The binder covers a patch of short helices, strands and loops on an intradiol ring-cleavage dioxygenase domain-containing protein from Xanthomonadales. This surface mixes aliphatic side chains with acidic residues and exposed backbone.

Target sequence: MPRLAYPSFIPAFCFNQAMALWLFLAGAPAAAATPIVGLPCEDCEVPLIGLPANPPSTAQLAPEGEPGQALRLTGRFLDAAGHPRGGVIVYAHQTDQSGIYPGERSNRDPGIRRHGRLRAWATSDAEGRYTFLTVRPGSYPGTTMPQHIHLYVIEPGCALYYIDDVLFRDDPHLTPAAARKADQGRGGSGIVTPRRIGSGWLAQRDIMLGRNIPGYPSCTP

The starting design is a helical minibinder of 64 residues: MVNRFRKLSREEFEEEKKNYGANFKYYFKLPEEEFKKEYERIKKLMSPVNREFLEAFYEFKFKR

Predicted complex (target, then binder):
């Protein structure tokens, strides 16, 4: 206990020992107070179901021959200092070109049924790059919802969280109001400008690790 | 160090299940051998607190 005459609770004074006692008394039990990174998160268990032991850096999010406009979705994982990060897993799922999450198997888990068969994992390479080969997703039928691809990040041993969906700047449903509403900044902006490449499209969505993620604990390699 | 969930009563653990378990509903329904197989597959991807939680869940469901 600080034995001082200063009104400050902490010794030495304009500073520290009254604060030390209060820090002890004010300390929350760590077990009760620590939230799980990225909560609330609907369906964060679904990226774990069927996760391959070693996801490739280029993955088929849609199988070859899937109907639609071919899309190569790529990007880099970047840490807070802007350095690329290898070994990070991104999980993606999307609708088909008709805007439906297609079910391909009788799966009793509601989360897998919600995500559909167009789901895949990629692991960033040594330069922090990931790539999904897919088709442009359709908007939900009968809605004004923009075309989108859902993304979840797994930083092994550290964190699992969702980030802003990929949205397409050329989508007429992505009005300025819809863009403002969608831009939560989780992992950086998900709004991409697709570029024509041959008969298909190329889009880039870099991922800022931990950005705007509640409870994120600095995940160091 | 010490698994924080293992010391709980069953009633206390069921309460923690509502919080920490929200992301693991798929695993709650697995039979014992399937749970062990799935846990081994994913455990190095989990944060330390999530590993502690799933290990305690295994004990509460299958060993107690």
């Amino acid at each position: 206990m600080p034995r001082l005459a200063y009104p400050s609770f902490i010794p030495a004074f304009c500073f520290n020992q009254a604060m030390a006692l209060w820090l002890f008394l004010a300390g929350a039990p760590a077990a009760a107070a620590t939230p799980i990174v990225g909560l609330p998160c609907e369906d964060c268990e679904v990226p774990l179901i069927g996760l391959p032991a070693n996801p490739p850096s280029t993955a088929q999010l849609a199988p070859e021959g899937e109907p639609g406009q071919a899309l190569r979705l790529t990007g880099r994982f970047l840490d807070a200092a802007g350095h690329p990060r290898g070994g990070v897993i991104v999980y993606a799922h999307q609708t088909d070109q008709s805007g439906i999450y297609p079910g391909e198997r009788s799966n009793r888990d509601p989360g897998i049924r919600r995500h559909g068969r167009l789901r895949a994992w990629a692991t960033s390479d040594a330069e922090g790059r990931y790539t999904f080969l897919t088709v442009r997703p359709g908007s939900y039928p009968g809605t004004t919802m923009p075309q989108h691809i859902h993304l979840y990040v797994i930083e092994p041993g550290c964190a699992l969280y969702y980030i802003d969906d990929v949205l397409f700047r050329d989508d007429p449903h992505l009005t300025p109001a819809a863009a403002r509403k969608a831009d939560q900044g989780r992992g950086g902006s998900g709004i991409v400008t697709p570029r024509r490449i041959g008969s298909g499209w190329l889009a880039q969505r870099d991922i800022m690790l931990g950005r705007n993620i509640p409870g994120y604990p600095s995940c160091t390699p | 160090m010490v698994n924080r969930f293992r010391k709980l009563s069953r009633e206390e653990f069921e309460e923690e299940k509502k919080n920490y378990g929200a992301n693991f509903k798929y695993y709650f329904k697995l039979p014992e051998e399937e749970f062990k197989k799935e846990y081994e597959r994913i455990k190095k991807l989990m944060s330390p607190v999530n590993r502690e939680f799933l290990e305690a869940f295994y004990e509460f469901k299958f060993k107690r």

All structures and binding changes described here are computed by a structure prediction model, and none is measured. Each design is made from, and compared with, the best one so far, called the template. Edited residues always belong to the binder.

The first design carries Ser47Asp, at a serine in the loop after helix 3 that rests against target Cys158. It is predicted to bind far more weakly than the template. The model cannot place it reliably, so its contacts are unknown; a larger, charged side chain may be hard to accommodate here.

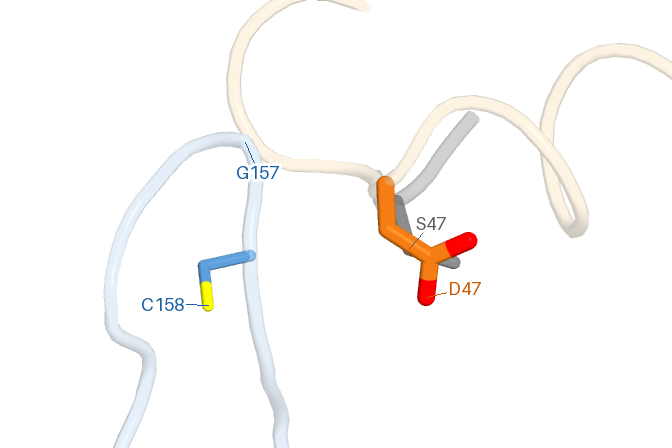
Ser47Asp laid onto the template's pose, with the old side chain in gray, the new one in orange and target Gly157 and Cys158 in blue. Throughout, dashed lines are the polar contacts of just the one model drawn; the text counts only contacts that most of the models share.

Asn19Phe replaces a helix 1 asparagine that only grazes target Ile36 and Leu39. This design underperforms in silico by a wide margin. No dependable binding mode emerges, which suggests that a rigid aromatic ring fits poorly despite the hydrophobic neighbors.

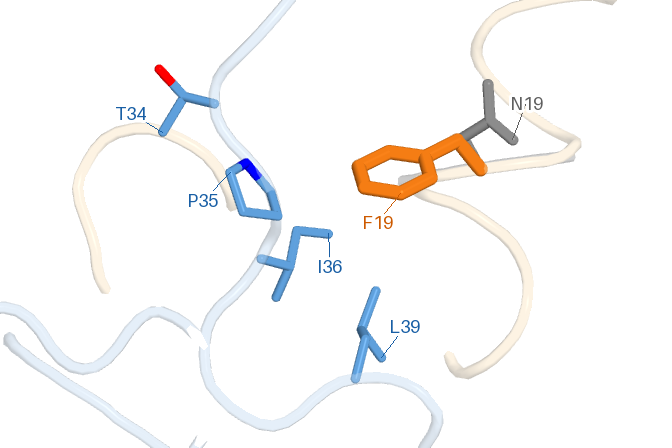
Asn19Phe laid onto the template's pose, beside target Thr34, Ile36 and Leu39.

Leu45Tyr alters a helix 3 leucine that lies against target Leu51 and Pro156 and shares a backbone hydrogen bond with Gly157. Predicted binding is essentially unchanged, and the template keeps its leucine. The tyrosine preserves those contacts and also reaches target Ile89 and Ile154, while binder Tyr27 loses target Leu48. The gain and the loss may offset each other.

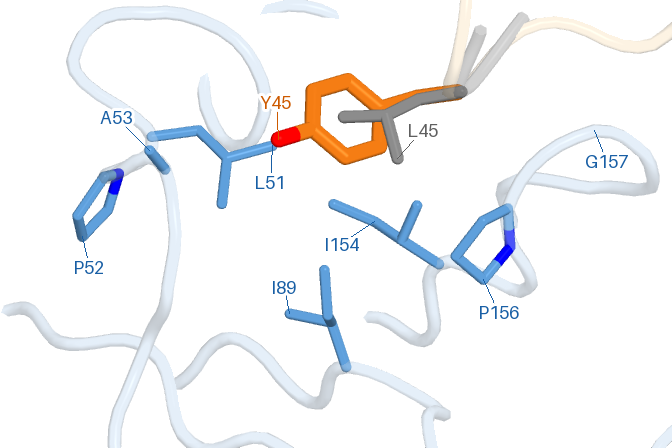
Leu45Tyr among target Leu51, Ile89, Ile154, Pro156 and Gly157.

Asn19Arg + Lys44Pro changes the same asparagine together with a helix 3 lysine whose backbone hydrogen-bonds to that of target Gly157. The pair is superior by the score and becomes the template. Arg19 hydrogen-bonds to the backbone of target Thr34 and leans on Ile36, whereas Pro44 only brushes target Pro156 and Gly157. Binder Asn23 no longer meets target Cys44. Arginine's reach may help, as may proline's rigidity, but neither edit is tested alone.

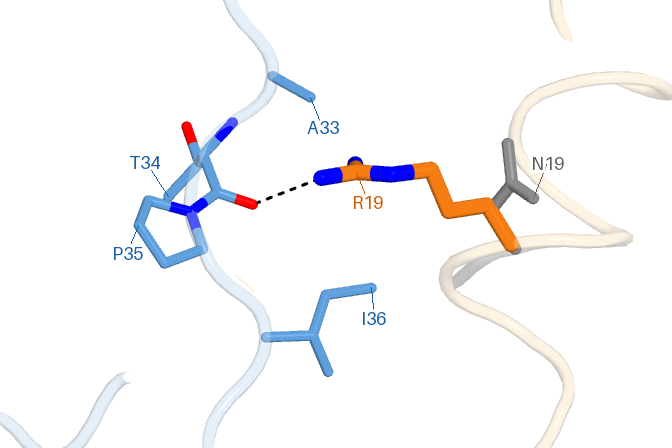
Asn19Arg beside target Ala33, Thr34, Pro35 and Ile36.

Ser47Leu puts a hydrophobic residue in place of the serine touching target Cys158. By the score, the result is far inferior to the new template, and its placement is uncertain. Since aspartate and leucine differ in polarity but both exceed serine in size, limited room is a plausible explanation.

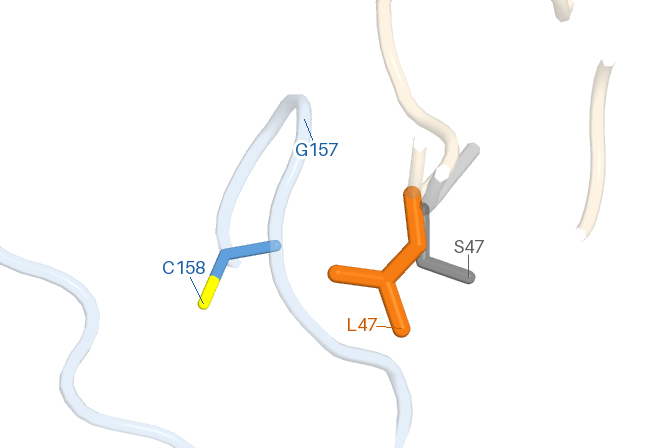
Ser47Leu next to target Gly157 and Cys158.

Met46Thr shortens the neighboring loop residue, which contacts target Leu48. Much weaker binding is predicted. Thr46 merely skims target Gly157 and Cys158, binder Arg19 loses target Thr34 and Ile36, and binder Tyr27 loses target Leu48. A short, branched side chain probably cannot span the gap that methionine fills, and the distant losses suggest that the whole binder shifts.

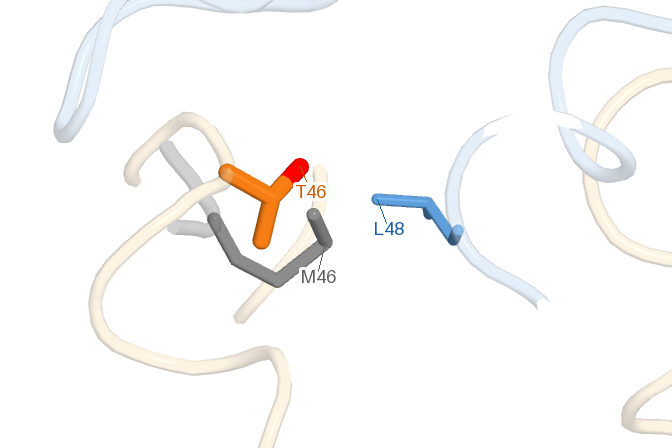
Met46Thr with target Leu48.

Tyr26Ser removes a helix 2 ring that sits against target Glu45, Ile49 and Asp109, at a residue whose backbone also hydrogen-bonds to that glutamate. The design underperforms severely in silico. It has no well-defined position on the target, perhaps because serine cannot replace the ring's broad packing surface.

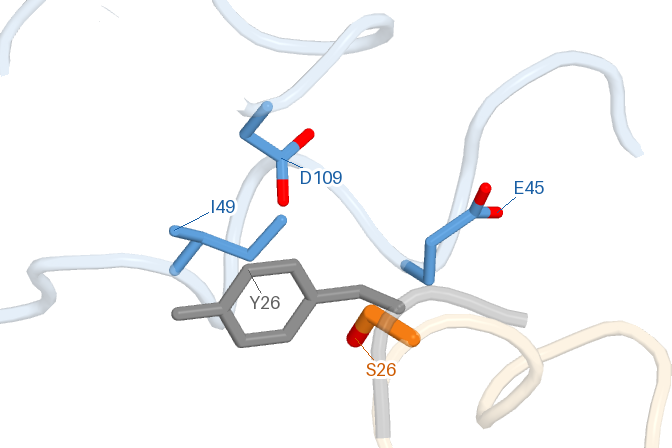
Tyr26Ser near target Glu45, Ile49 and Asp109.

Arg41Leu exchanges a helix 3 arginine that hydrogen-bonds to the backbone of target Leu48 and Leu51. This variant is predicted to bind much more weakly, and the model does not settle on a complex. Leucine's side chain has no donors for backbone carbonyls, so an anchor is probably lost.

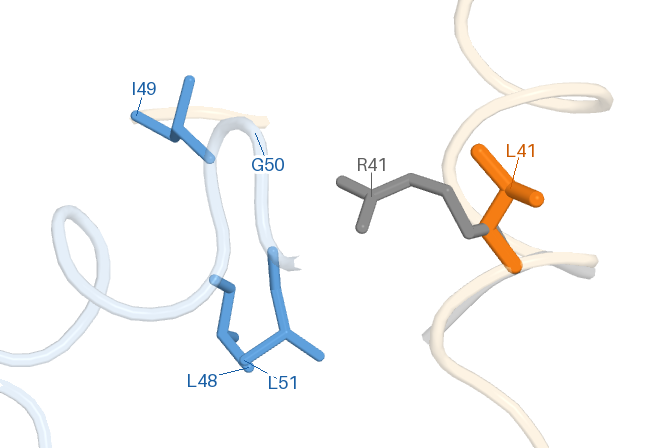
Arg41Leu laid onto the template's pose, with target Leu48, Ile49, Gly50 and Leu51.

Arg4Tyr + Arg19Gly replaces two arginines that hydrogen-bond to target Thr34, one from a loop and the other from helix 1, where it also touches target Ile36. The combination is greatly inferior by the score and yields no trustworthy pose. Lost hydrogen bonds or a helix loosened by glycine could be responsible, but the two edits cannot be separated.

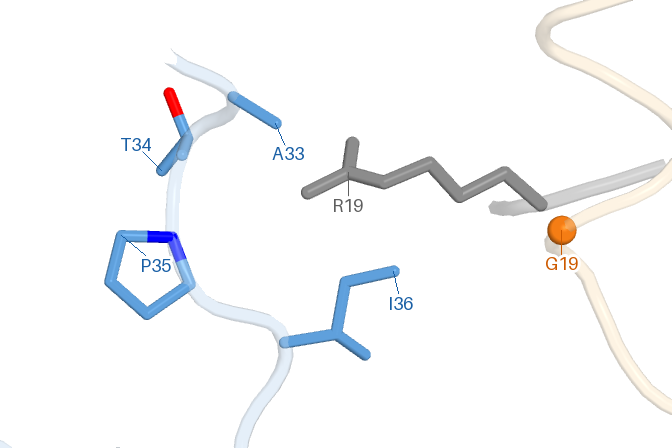
Arg19Gly laid onto the template's pose, beside target Ala33, Thr34, Pro35 and Ile36.

Tyr26Asn substitutes an amide for the ring that meets target Glu45, Ile49 and Asp109. Binding is expected to be far weaker, and the modelled arrangement is unreliable. As with serine, a small polar group seems unable to stand in for the aromatic surface.

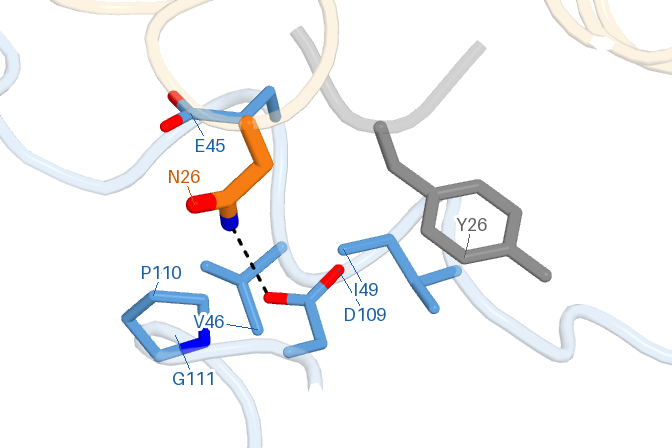
Tyr26Asn among target Glu45, Ile49, Asp109 and Pro110.

Arg41Met places a long, flexible, uncharged side chain where arginine bonds to the backbone of target Leu48 and Leu51. In silico it underperforms heavily, with no clear docking position. Taken with the leucine result, this suggests that the site needs arginine's charged, hydrogen-bonding tip more than hydrophobic bulk.

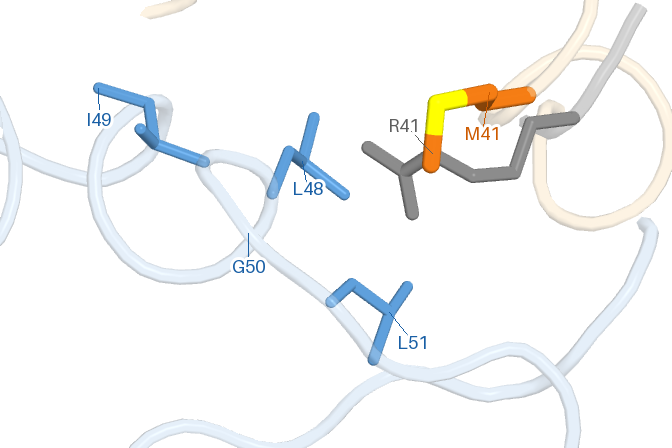
Arg41Met facing target Leu48, Ile49, Gly50 and Leu51.

Ile42Leu moves the branch point of a helix 3 side chain in contact with target Leu48. The design is inferior by the score. Leu42 still meets that target leucine, but binder Met46 no longer does, so the altered shape may disturb how its neighbor fits.

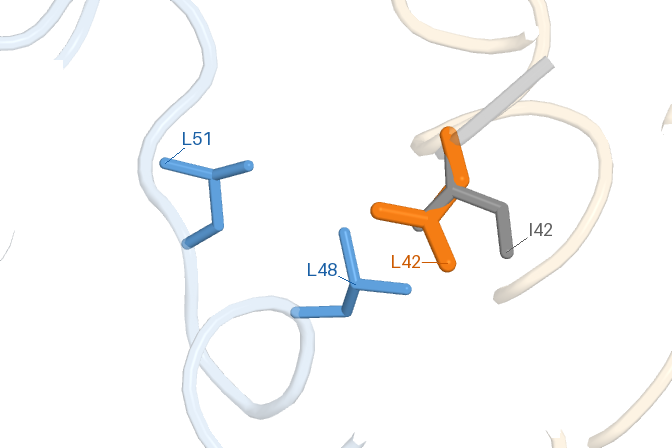
Ile42Leu beside target Leu48 and Leu51.

Met46His swaps the methionine resting on target Leu48 for a polar ring. The model predicts far weaker binding. His46 makes only glancing contact with target Leu48, Gly157 and Cys158. Like threonine, it appears to lack the flexible, nonpolar reach that suits this spot.

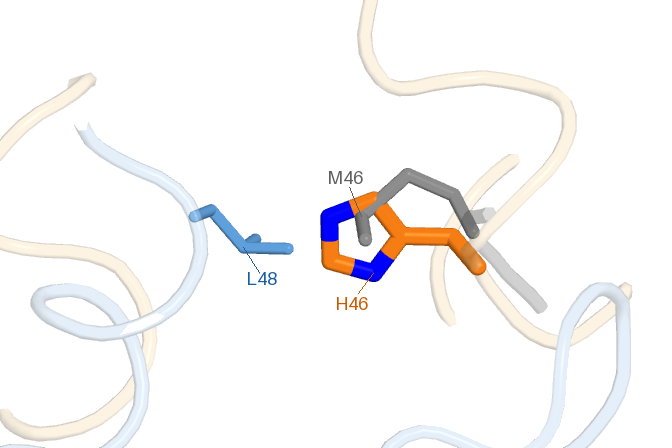
Met46His with target Leu48.

Phe28Leu trims a helix 2 residue that has no consistent contact with the target. It outperforms the template in silico and is carried forward. Leu28 likewise makes no lasting contact, but binder Tyr20 regains a hydrogen bond to the backbone of target Thr34 that is present in the starting design. The effect is presumably indirect, perhaps through repacking of the binder's helices.

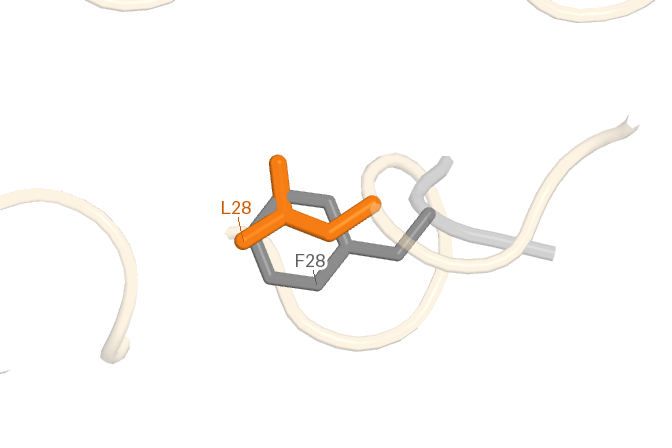
Phe28Leu, with no target residue close enough to be drawn.

Tyr27Phe removes the hydroxyl from a helix 2 ring lying against target Leu48 and Ile49. The design is predicted to bind more tightly and becomes the template. Phe27 keeps both contacts and adds target Glu45, through packing and a hydrogen bond from its own backbone. A purely nonpolar ring may settle more easily against this aliphatic patch.

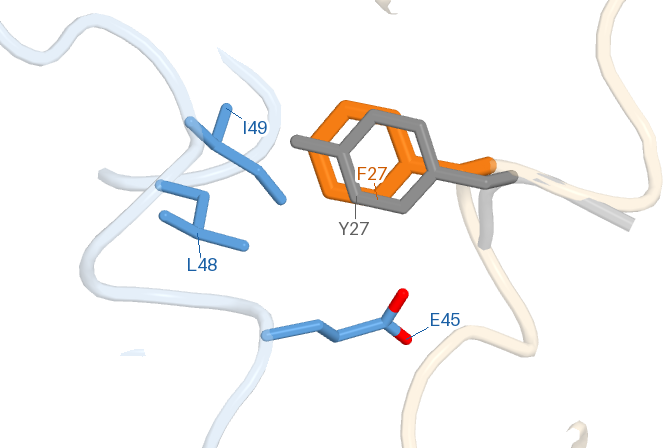
Tyr27Phe with target Glu45, Leu48 and Ile49.

Glu16Trp enlarges a helix 1 residue that scarcely reaches target Ala31. It underperforms in silico and is not kept. Trp16 does rest against target Pro29 and Ala32, so the contacts alone do not explain the decline.

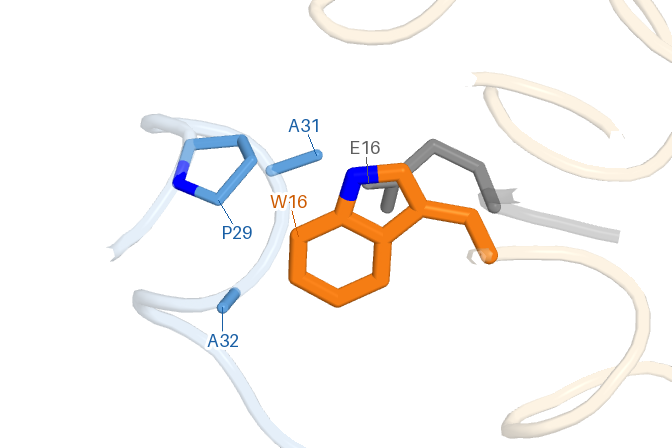
Glu16Trp near target Pro29, Ala31 and Ala32.

The best design overall carries Asn19Arg + Tyr27Phe + Phe28Leu + Lys44Pro. It is predicted to bind far more tightly than the starting design, and its interface is modelled with confidence.

Final sequence: MVNRFRKLSREEFEEEKKRYGANFKYFLKLPEEEFKKEYERIKPLMSPVNREFLEAFYEFKFKR

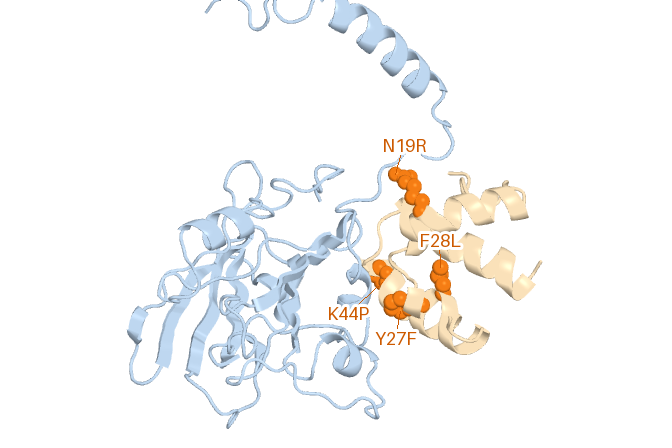
The final complex, with the target in pale blue, the binder in pale orange and the side chains that differ from the start as orange spheres.

For this target, the predictions favor a binder that surrounds target Leu48 and Ile49 with well-fitted, largely nonpolar side chains: aromatic Tyr26 and Phe27, branched Ile42 and flexible Met46. They also favor hydrogen bonds to exposed target backbone, from binder Arg41 to Leu48 and Leu51, from binder Tyr20 to Thr34, and between the end of binder helix 3 and target Gly157. Within the binder, position 47 does best as a small serine, position 45 accepts leucine or tyrosine, Arg19 and Pro44 are favored as a pair, and leucine is preferred to phenylalanine at position 28. The changes they disfavor are small polar residues at 26, nonpolar replacements at 41, leucine at 42, polar residues at 46, larger ones at 47, bulky aromatics at 16 or 19, and the joint loss of Arg4 and Arg19.